A minibinder for Niastella glycine cleavage protein H

The target is protein H of the glycine cleavage system from Niastella, or possibly one domain of it. Its site is a surface of strands and adjoining loops, mixing hydrophobic and polar side chains. All structures and binding effects here are computed, not measured.

Target: MSKSKFVKRDLYYTNDHEWIDYQGSVAYVGICEFKLKGIKQVHQMLFPEMLGVMKKGEVIATIHYEDYKISIHMPVDGKIVSINEALLPEGNNLLLTQPENNGWVALIVPSQPYERKGLLQPEQYRIFTKRKF

Starting binder: SSSAEARRIAEEILQVVRESPNHGSEYGQRLERALEEFLKASEKNPGGPTLRDLKRMLTRVEREWRRQQ

Predicted starting complex, target first:
Amino acid sequence: MSKSKFVKRDLYYTNDHEWIDYQGSVAYVGICEFKLKGIKQVHQMLFPEMLGVMKKGEVIATIHYEDYKISIHMPVDGKIVSINEALLPEGNNLLLTQPENNGWVALIVPSQPYERKGLLQPEQYRIFTKRKF
Amino acid sequence: SSSAEARRIAEEILQVVRESPNHGSEYGQRLERALEEFLKASEKNPGGPTLRDLKRMLTRVEREWRRQQ
């Protein structure tokens, strides 16, 4: 029997390309493939020394590749209760190959777990990423 | 293990719920009760329930609460 990491997805997005998948009063948080375009190898994933209660917009992880870095931010106020330790070994490809599922970054308990205000629904995110100006 | 992780996470959620300004809300009370029942079941059978079971319970609590709104 295959393991089901995600029981029926309940996905929302930020304008900074984070995704959040609500599993009732907990949620998985990760980074969308869109923000990882062009990255061929992740050197390291770094997490702040003190994780726990975080406000929306605070950095929860940093992706280091070549001489650059990308920050991943807390999508809603809440408490980080786990990080995905499969992302910690240097040279693993999980983030780049499965960023929107098994490459999740953090498991959180949102402060207001029923609220969805300030997040993009999937169709809104799709439109956001496809705009041409 | 999956069961040990589930117990730890359930305890974290319970702490958040109990310390929340919304602790007295109907949703908060339902969630607290369900978490207490989950932890009691885990104590009786440490090999289950699993993290998958926890997530299913959490989504069920939310769904049932939404249906009654």

The binder has 69 residues in three helices. Helix 1 lies against target Val26, Lys79, Val81, Ser82 and Val109, helix 2 touches Ser25, and helix 3 runs past Tyr28, Gln23, Tyr114 and Arg116. Each design is made from, and compared with, the best so far, called the parent.

1. Benchmarked against the parent, p.Glu12Ala ranks far lower for predicted binding. Binder Glu12 forms a salt bridge with target Lys79 and packs against Val81, and alanine keeps only the packing. Binder Gln15 picks up a hydrogen bond to Lys79, apparently a poor substitute for the charge pair, while binder Arg8 loses its bond to target Ser82.

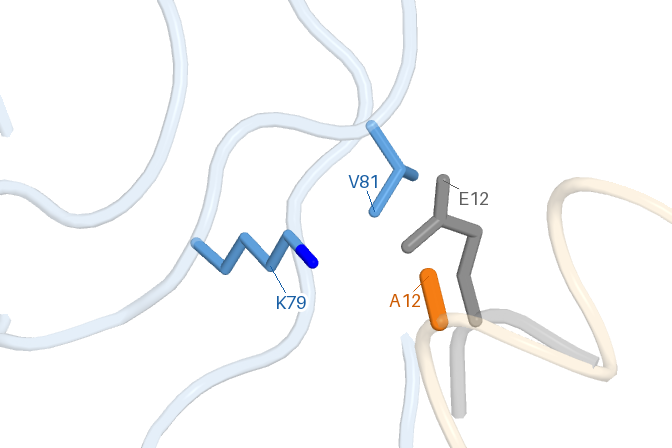
The p.Glu12Ala change beside target Lys79 and Val81, with the old side chain gray, the new one orange and target residues blue. In every panel, a dashed line is a polar contact in that particular model; the description keeps to bonds found in a majority of the models.

2. The p.Gln29Lys variant probably binds about as strongly as the parent. Neither side chain at this helix 2 position makes steady contact with the target, so the added charge presumably has nothing to act on. The parent stays.

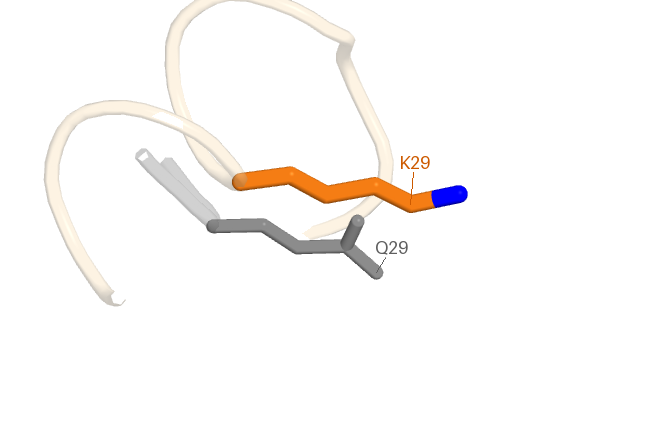
The p.Gln29Lys change, with no target residue near enough to draw.

3. With p.Tyr27Phe, predicted binding suffers badly. Binder Tyr27, on helix 2, only grazes target Gly24, Ser25 and Pro113, yet without its hydroxyl the binder cannot be placed reliably. That oxygen may matter to the fold or the interface, but such light contacts do not explain the loss.

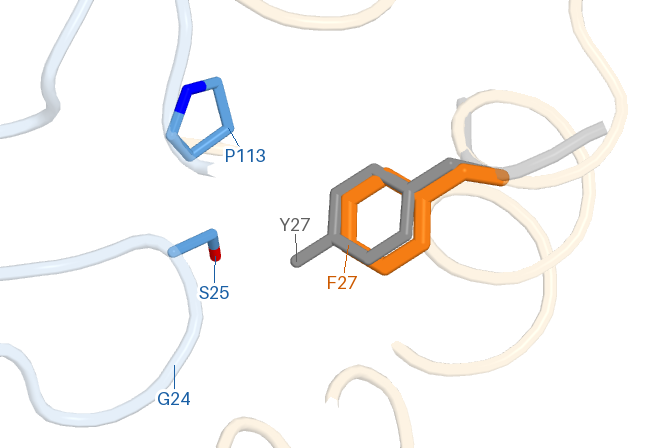
The p.Tyr27Phe variant overlaid on the parent's pose, near target Gly24, Ser25 and Pro113.

4. Against the parent, p.Glu62Ala is predicted to give a much poorer binder, with no dependable pose. Binder Glu62, on helix 3, packs against target Gly24 and pairs with Arg116, though it also sits near the like-charged Asp10. Losing its reach and salt bridge seems to cost more than easing that repulsion returns.

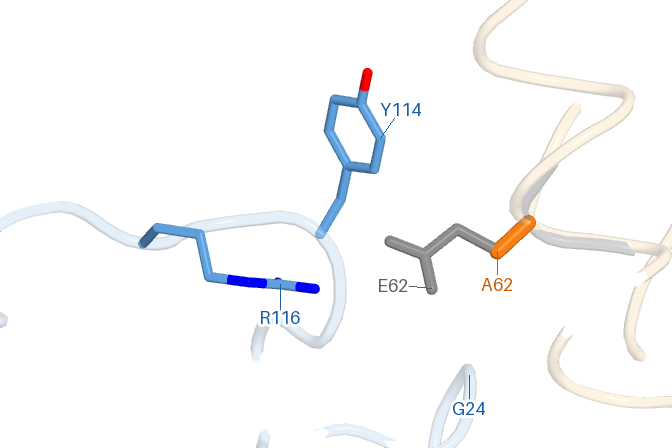
The p.Glu62Ala variant on the parent's pose, with target Gly24, Tyr114 and Arg116.

5. Next, p.Glu12Ile/p.Tyr27Arg: a far worse binder by prediction, and one that finds no convincing position. Isoleucine cannot pair with target Lys79, and arginine puts a flexible cation where a ring lay beside Pro113. Both positions have already proved sensitive alone, so either change could be responsible.

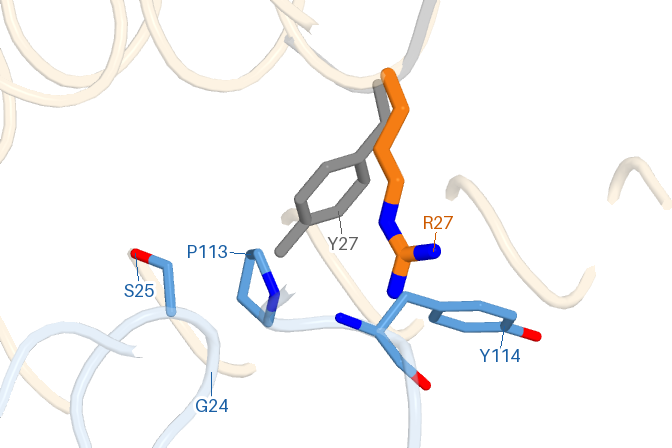
The p.Tyr27Arg change overlaid on the parent's pose, near target Gly24, Ser25, Pro113 and Tyr114.

6. Compared with the parent, p.Ile9Ala produces much looser predicted binding and an uncertain pose. Binder Ile9, on helix 1, merely brushes target Val26, Ser82 and Leu107. Its branched side chain may fill space at the edge of this largely hydrophobic patch, or brace the helix bundle, in ways the contacts alone do not reveal.

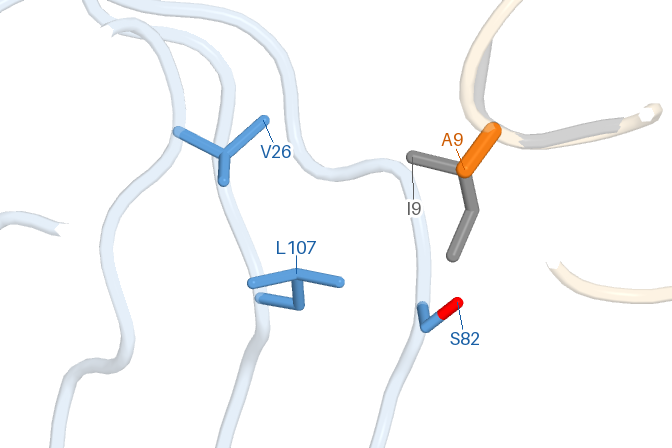
The p.Ile9Ala variant on the parent's pose, beside target Val26, Ser82 and Leu107.

7. The p.Arg8Ser design ranks far below the parent for predicted binding and cannot be docked with confidence. Binder Arg8 hydrogen-bonds to the backbone of target Val81 and to Ser82. Serine is probably too short to reach either, leaving this end of helix 1 without its tie to the strand.

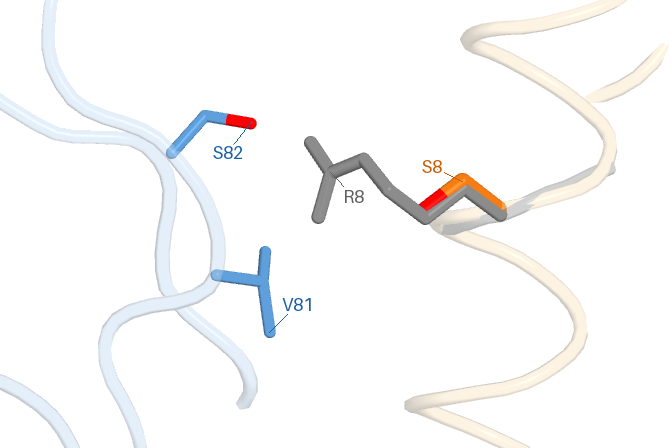
The p.Arg8Ser variant overlaid on the parent's pose, with target Val81 and Ser82.

8. The p.Glu5Val/p.Lys55Gln/p.Arg66Glu variant probably binds much less strongly, and its placement is unreliable. In the parent, binder Glu5 skims target Ser82, binder Lys55 packs against Gln23 and Tyr28 and hydrogen-bonds to the latter, and binder Arg66 rests on Tyr114. Glutamate at 66 might be expected to suit the nearby target Arg116, but any benefit is hidden in the combination.

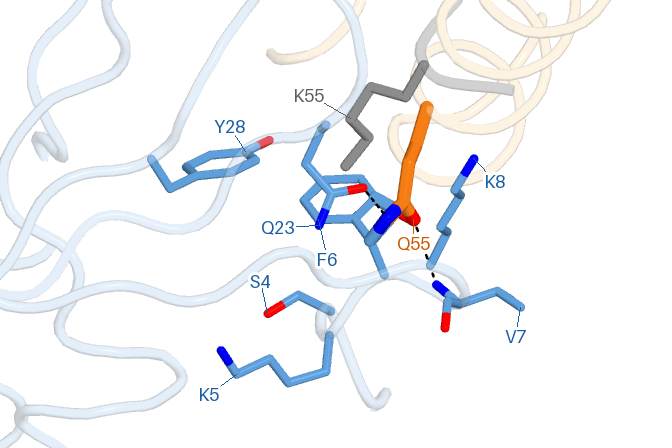
The p.Lys55Gln change among target residues including Val7, Gln23 and Tyr28.

9. With p.Ile9Pro/p.Leu31Lys/p.Arg56His, predicted binding falls steeply and no trustworthy pose emerges. Proline is likely to distort helix 1, lysine brings charge to where binder Leu31 packs against target Ser25, and histidine shortens the side chain that lay on target Val7. The three effects cannot be separated.

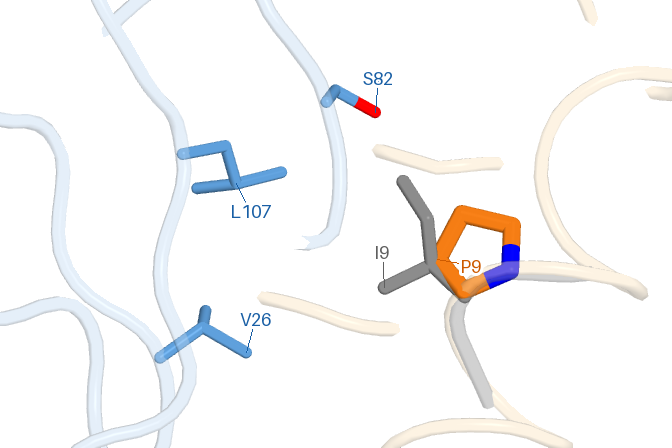
The p.Ile9Pro change on the parent's pose, near target Val26, Ser82 and Leu107.

10. Against the parent, p.Leu58Gly is predicted to make a better binder, and it becomes the new parent. Binder Leu58 packs against target Val26, whereas glycine just grazes Gly24 and Ser25. Binder Thr59 now hydrogen-bonds to the Gly24 backbone, Ile13 gains packing on Ser25, and Glu62 leaves both Gly24 and the repulsive Asp10. Glycine usually destabilizes a helix, but here removing bulk may let helix 3 settle better against the target's turn.

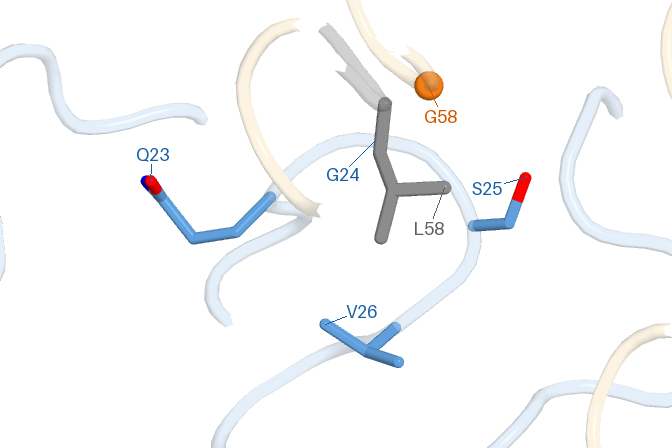
The p.Leu58Gly change facing target Gln23, Gly24, Ser25 and Val26.

11. Then p.Leu51Tyr: essentially no change in predicted binding. Binder Leu51, on helix 3, hardly reaches target Tyr28. Tyrosine hydrogen-bonds to it, but binder Lys55 loses both its bond and its packing there. This looks like an exchange of partners, and even with a new bond from binder Gln15 to target Lys79, the change is not kept.

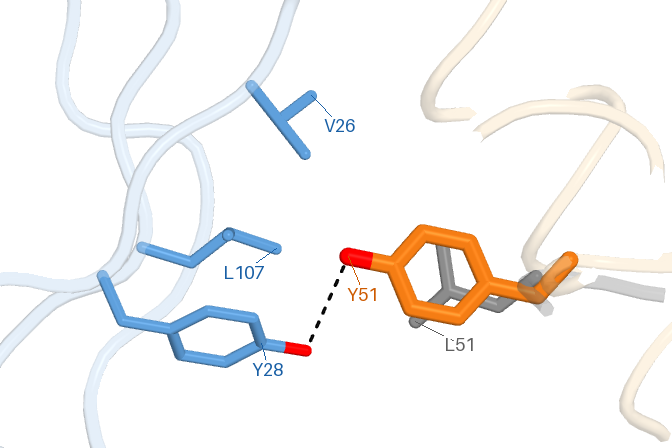
The p.Leu51Tyr change beside target Val26, Tyr28 and Leu107.

12. Relative to the parent, p.Glu12Met/p.Leu31Phe produces far looser predicted binding, with no well-defined pose. Methionine has the length to reach target Lys79 but lacks the charge, and phenylalanine may crowd target Ser25. The result fits a need for an acid at binder position 12 without isolating it.

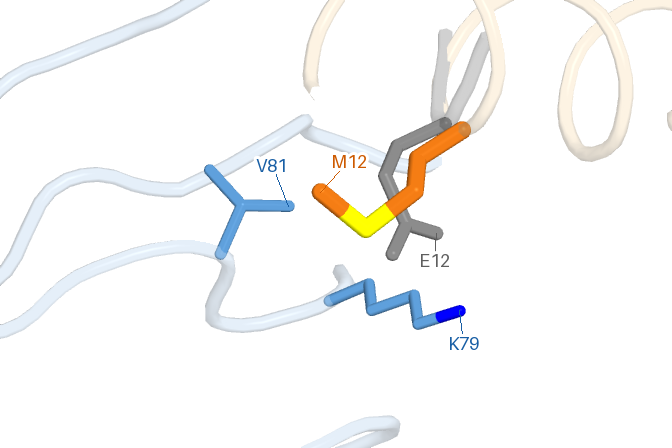
The p.Glu12Met change overlaid on the parent's pose, with target Lys79 and Val81.

13. Benchmarked against the parent, p.Glu5Gln/p.Leu31Ser/p.Lys55Arg ranks far lower for predicted binding, and the binder adopts a different pose. Binder residue 5 trades a hydrogen bond to target Ser82 for contacts with Glu85 and Ala86, and Ser31 has no steady partner. Binder Arg55 packs against target Trp19 and Tyr28 and pairs with Asp21, but lies near the like-charged Arg9. These new contacts evidently do not make up for the original arrangement.

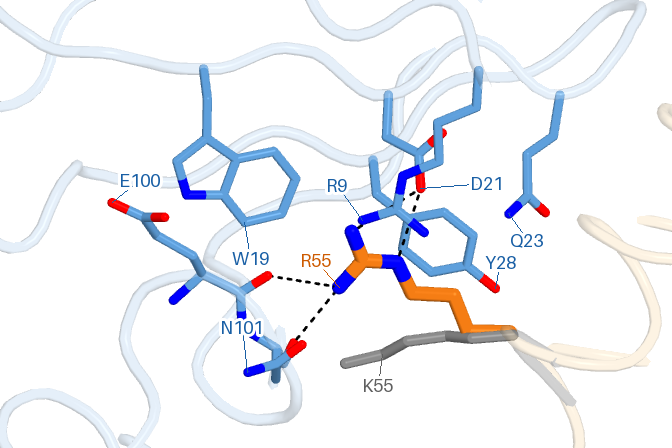
The p.Lys55Arg change, with the old binder laid onto the new pose, near target Arg9, Trp19, Asp21 and Tyr28.

14. The p.Ile9Phe/p.Tyr27Phe/p.Leu51Pro variant probably binds far more weakly, and its position is unresolved. It enlarges binder residue 9 beside target Val26 and Val81, puts proline into helix 3, and strips the hydroxyl from binder Tyr27, which in this parent packs against target Pro113 and Tyr114. That last change was costly alone, so little can be concluded about the others.

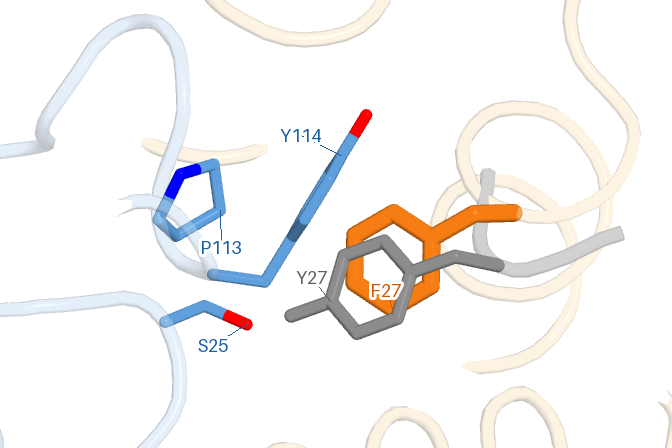
The p.Tyr27Phe change near target Ser25, Pro113 and Tyr114.

15. With p.Lys55Met/p.Thr59Ile, predicted binding improves, and both changes are carried forward. Binder Met55 gives up lysine's hydrogen bond to target Tyr28 but extends its packing from Gln23 and Tyr28 to Val7 and Val26. Binder Ile59 swaps the bond to the Gly24 backbone for packing on Val7 and Gln23. Binder Arg52 also gains bonds to the backbone of target Ser4 and Phe6. Together, the two greasy side chains seem to cover this patch better than the polar pair.

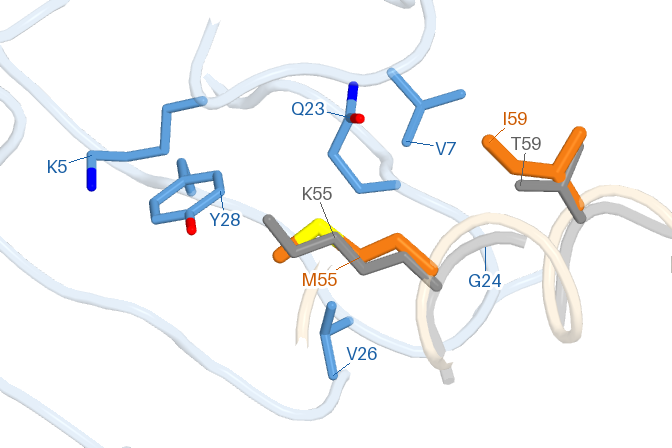
The p.Lys55Met/p.Thr59Ile changes against target Val7, Gln23, Val26 and Tyr28.

16. Against the parent, p.Ile9Gly/p.Tyr27Phe is predicted to give a much poorer binder. Glycine all but loses binder Ile9's packing on target Val81, and phenylalanine keeps Tyr114 but not Pro113. Along helix 1, despite new contacts from Glu5, Arg8 loses target Ser82, Glu12 loses Val81 and Val16 loses Val109, which suggests that the whole helix sits less snugly.

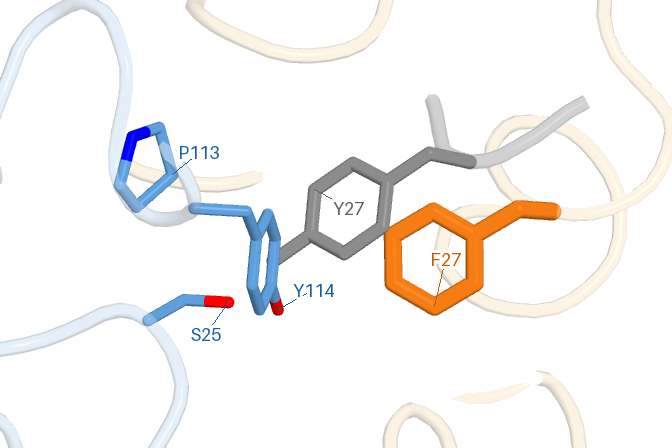
The p.Tyr27Phe change with target Ser25, Pro113 and Tyr114.

17. Next, p.Tyr27His/p.Glu62Phe: a worse binder by prediction. Binder His27 packs against and hydrogen-bonds to target Tyr114 but leaves Pro113, while Phe62 exchanges the Arg116 salt bridge for packing on Tyr114. Binder Asn22, Trp65 and Arg66 all lose their hold on that tyrosine, so the new rings appear to displace useful contacts.

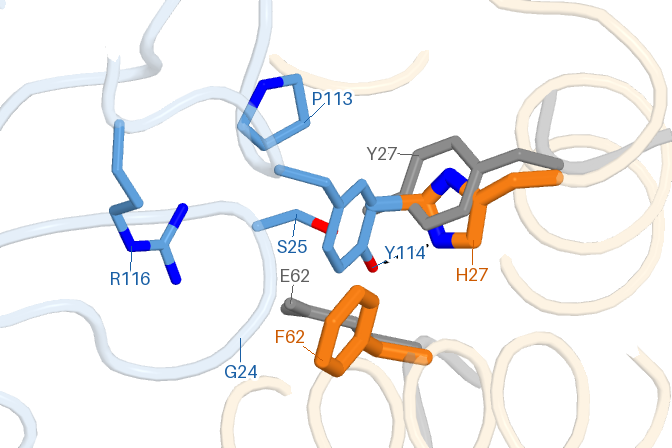
The p.Tyr27His/p.Glu62Phe changes near target Pro113, Tyr114 and Arg116.

18. Compared with the parent, p.Gln15Tyr/p.Val17Leu/p.Asn22Asp produces tighter predicted binding, and all three changes are kept. Binder Tyr15 packs against target Lys79, which glutamine scarcely reached, and Glu12 adds packing there too. Binder Asp22, in a loop, retains the hydrogen bond to target Tyr114 and now also lies against it. Residue 17 has no steady target contact either way. Wrapping the lysine and tyrosine plausibly outweighs the loss of binder Arg52's backbone bonds and Arg56's contact with target Val7, though no single change can be credited.

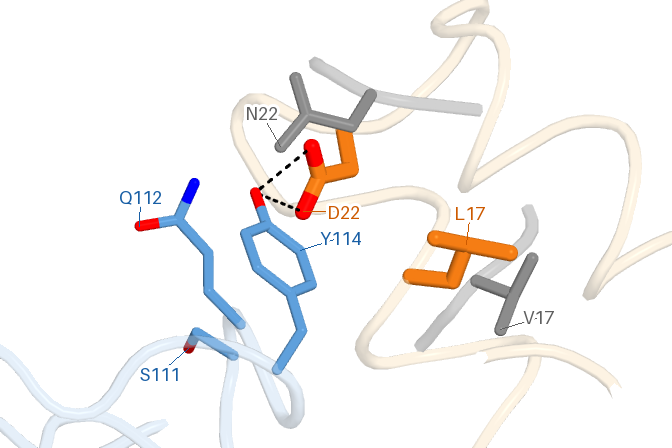
The p.Asn22Asp and p.Val17Leu changes, with target Ser111, Gln112 and Tyr114.

19. The p.Asp22Tyr/p.Met55Gln/p.Glu62Gln design ranks below the parent for predicted binding. Binder Tyr22 leaves target Tyr114 for Ser111, Gln112 and Pro113. Binder Gln62 moves from Tyr114 to Gly24, and Arg66 loses its bond to the Tyr114 backbone. Binder Gln55 hydrogen-bonds to target Tyr28 but no longer packs against it. The weakened grip on Tyr114 is a likely contributor.

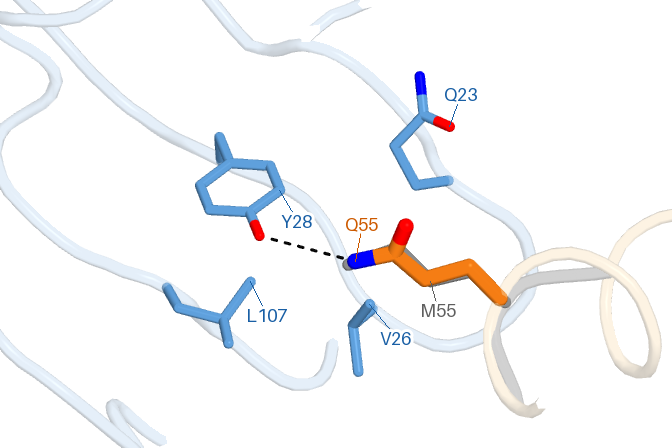
The p.Met55Gln change beside target Gln23, Val26, Tyr28 and Leu107.

The best overall is design 18, which has a confidently modelled interface and ranks far above the start for predicted binding. It carries p.Gln15Tyr/p.Val17Leu/p.Asn22Asp/p.Lys55Met/p.Leu58Gly/p.Thr59Ile.

Final binder: SSSAEARRIAEEILYVLRESPDHGSEYGQRLERALEEFLKASEKNPGGPTLRDLMRMGIRVEREWRRQQ

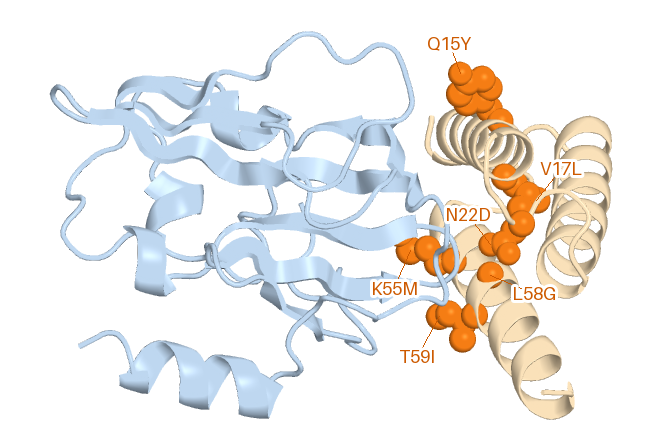
The final complex, with the target pale blue, the binder pale orange and side chains that differ from the start as orange spheres.

On helix 1, the predictions favor a long hydrogen-bond donor, Arg8, for target Val81 and Ser82, and an acid, Glu12, for Lys79, with Tyr15 packed alongside. Binder Ile9, Ile13 and Val16 supply aliphatic cover for target Val26, Val81 and Val109. At the other end, they favor surrounding target Tyr114 with binder Asp22, Tyr27, Glu62, Trp65 and Arg66. Along helix 3, they favor minimal bulk at 58 and hydrophobic side chains at 55 and 59, a pair tested together, of which Met55 keeps steady contact with target Gln23, Val26 and Tyr28.

The predictions argue against removing the charge at binder position 12, shortening Arg8, Ile9 or Glu62, or replacing Tyr27, even with phenylalanine. Leu31 is probably best left alone too, although it was only changed in combination. A new hydrogen bond or ring contact offers little predicted benefit when it displaces an existing partner of target Tyr28 or Tyr114.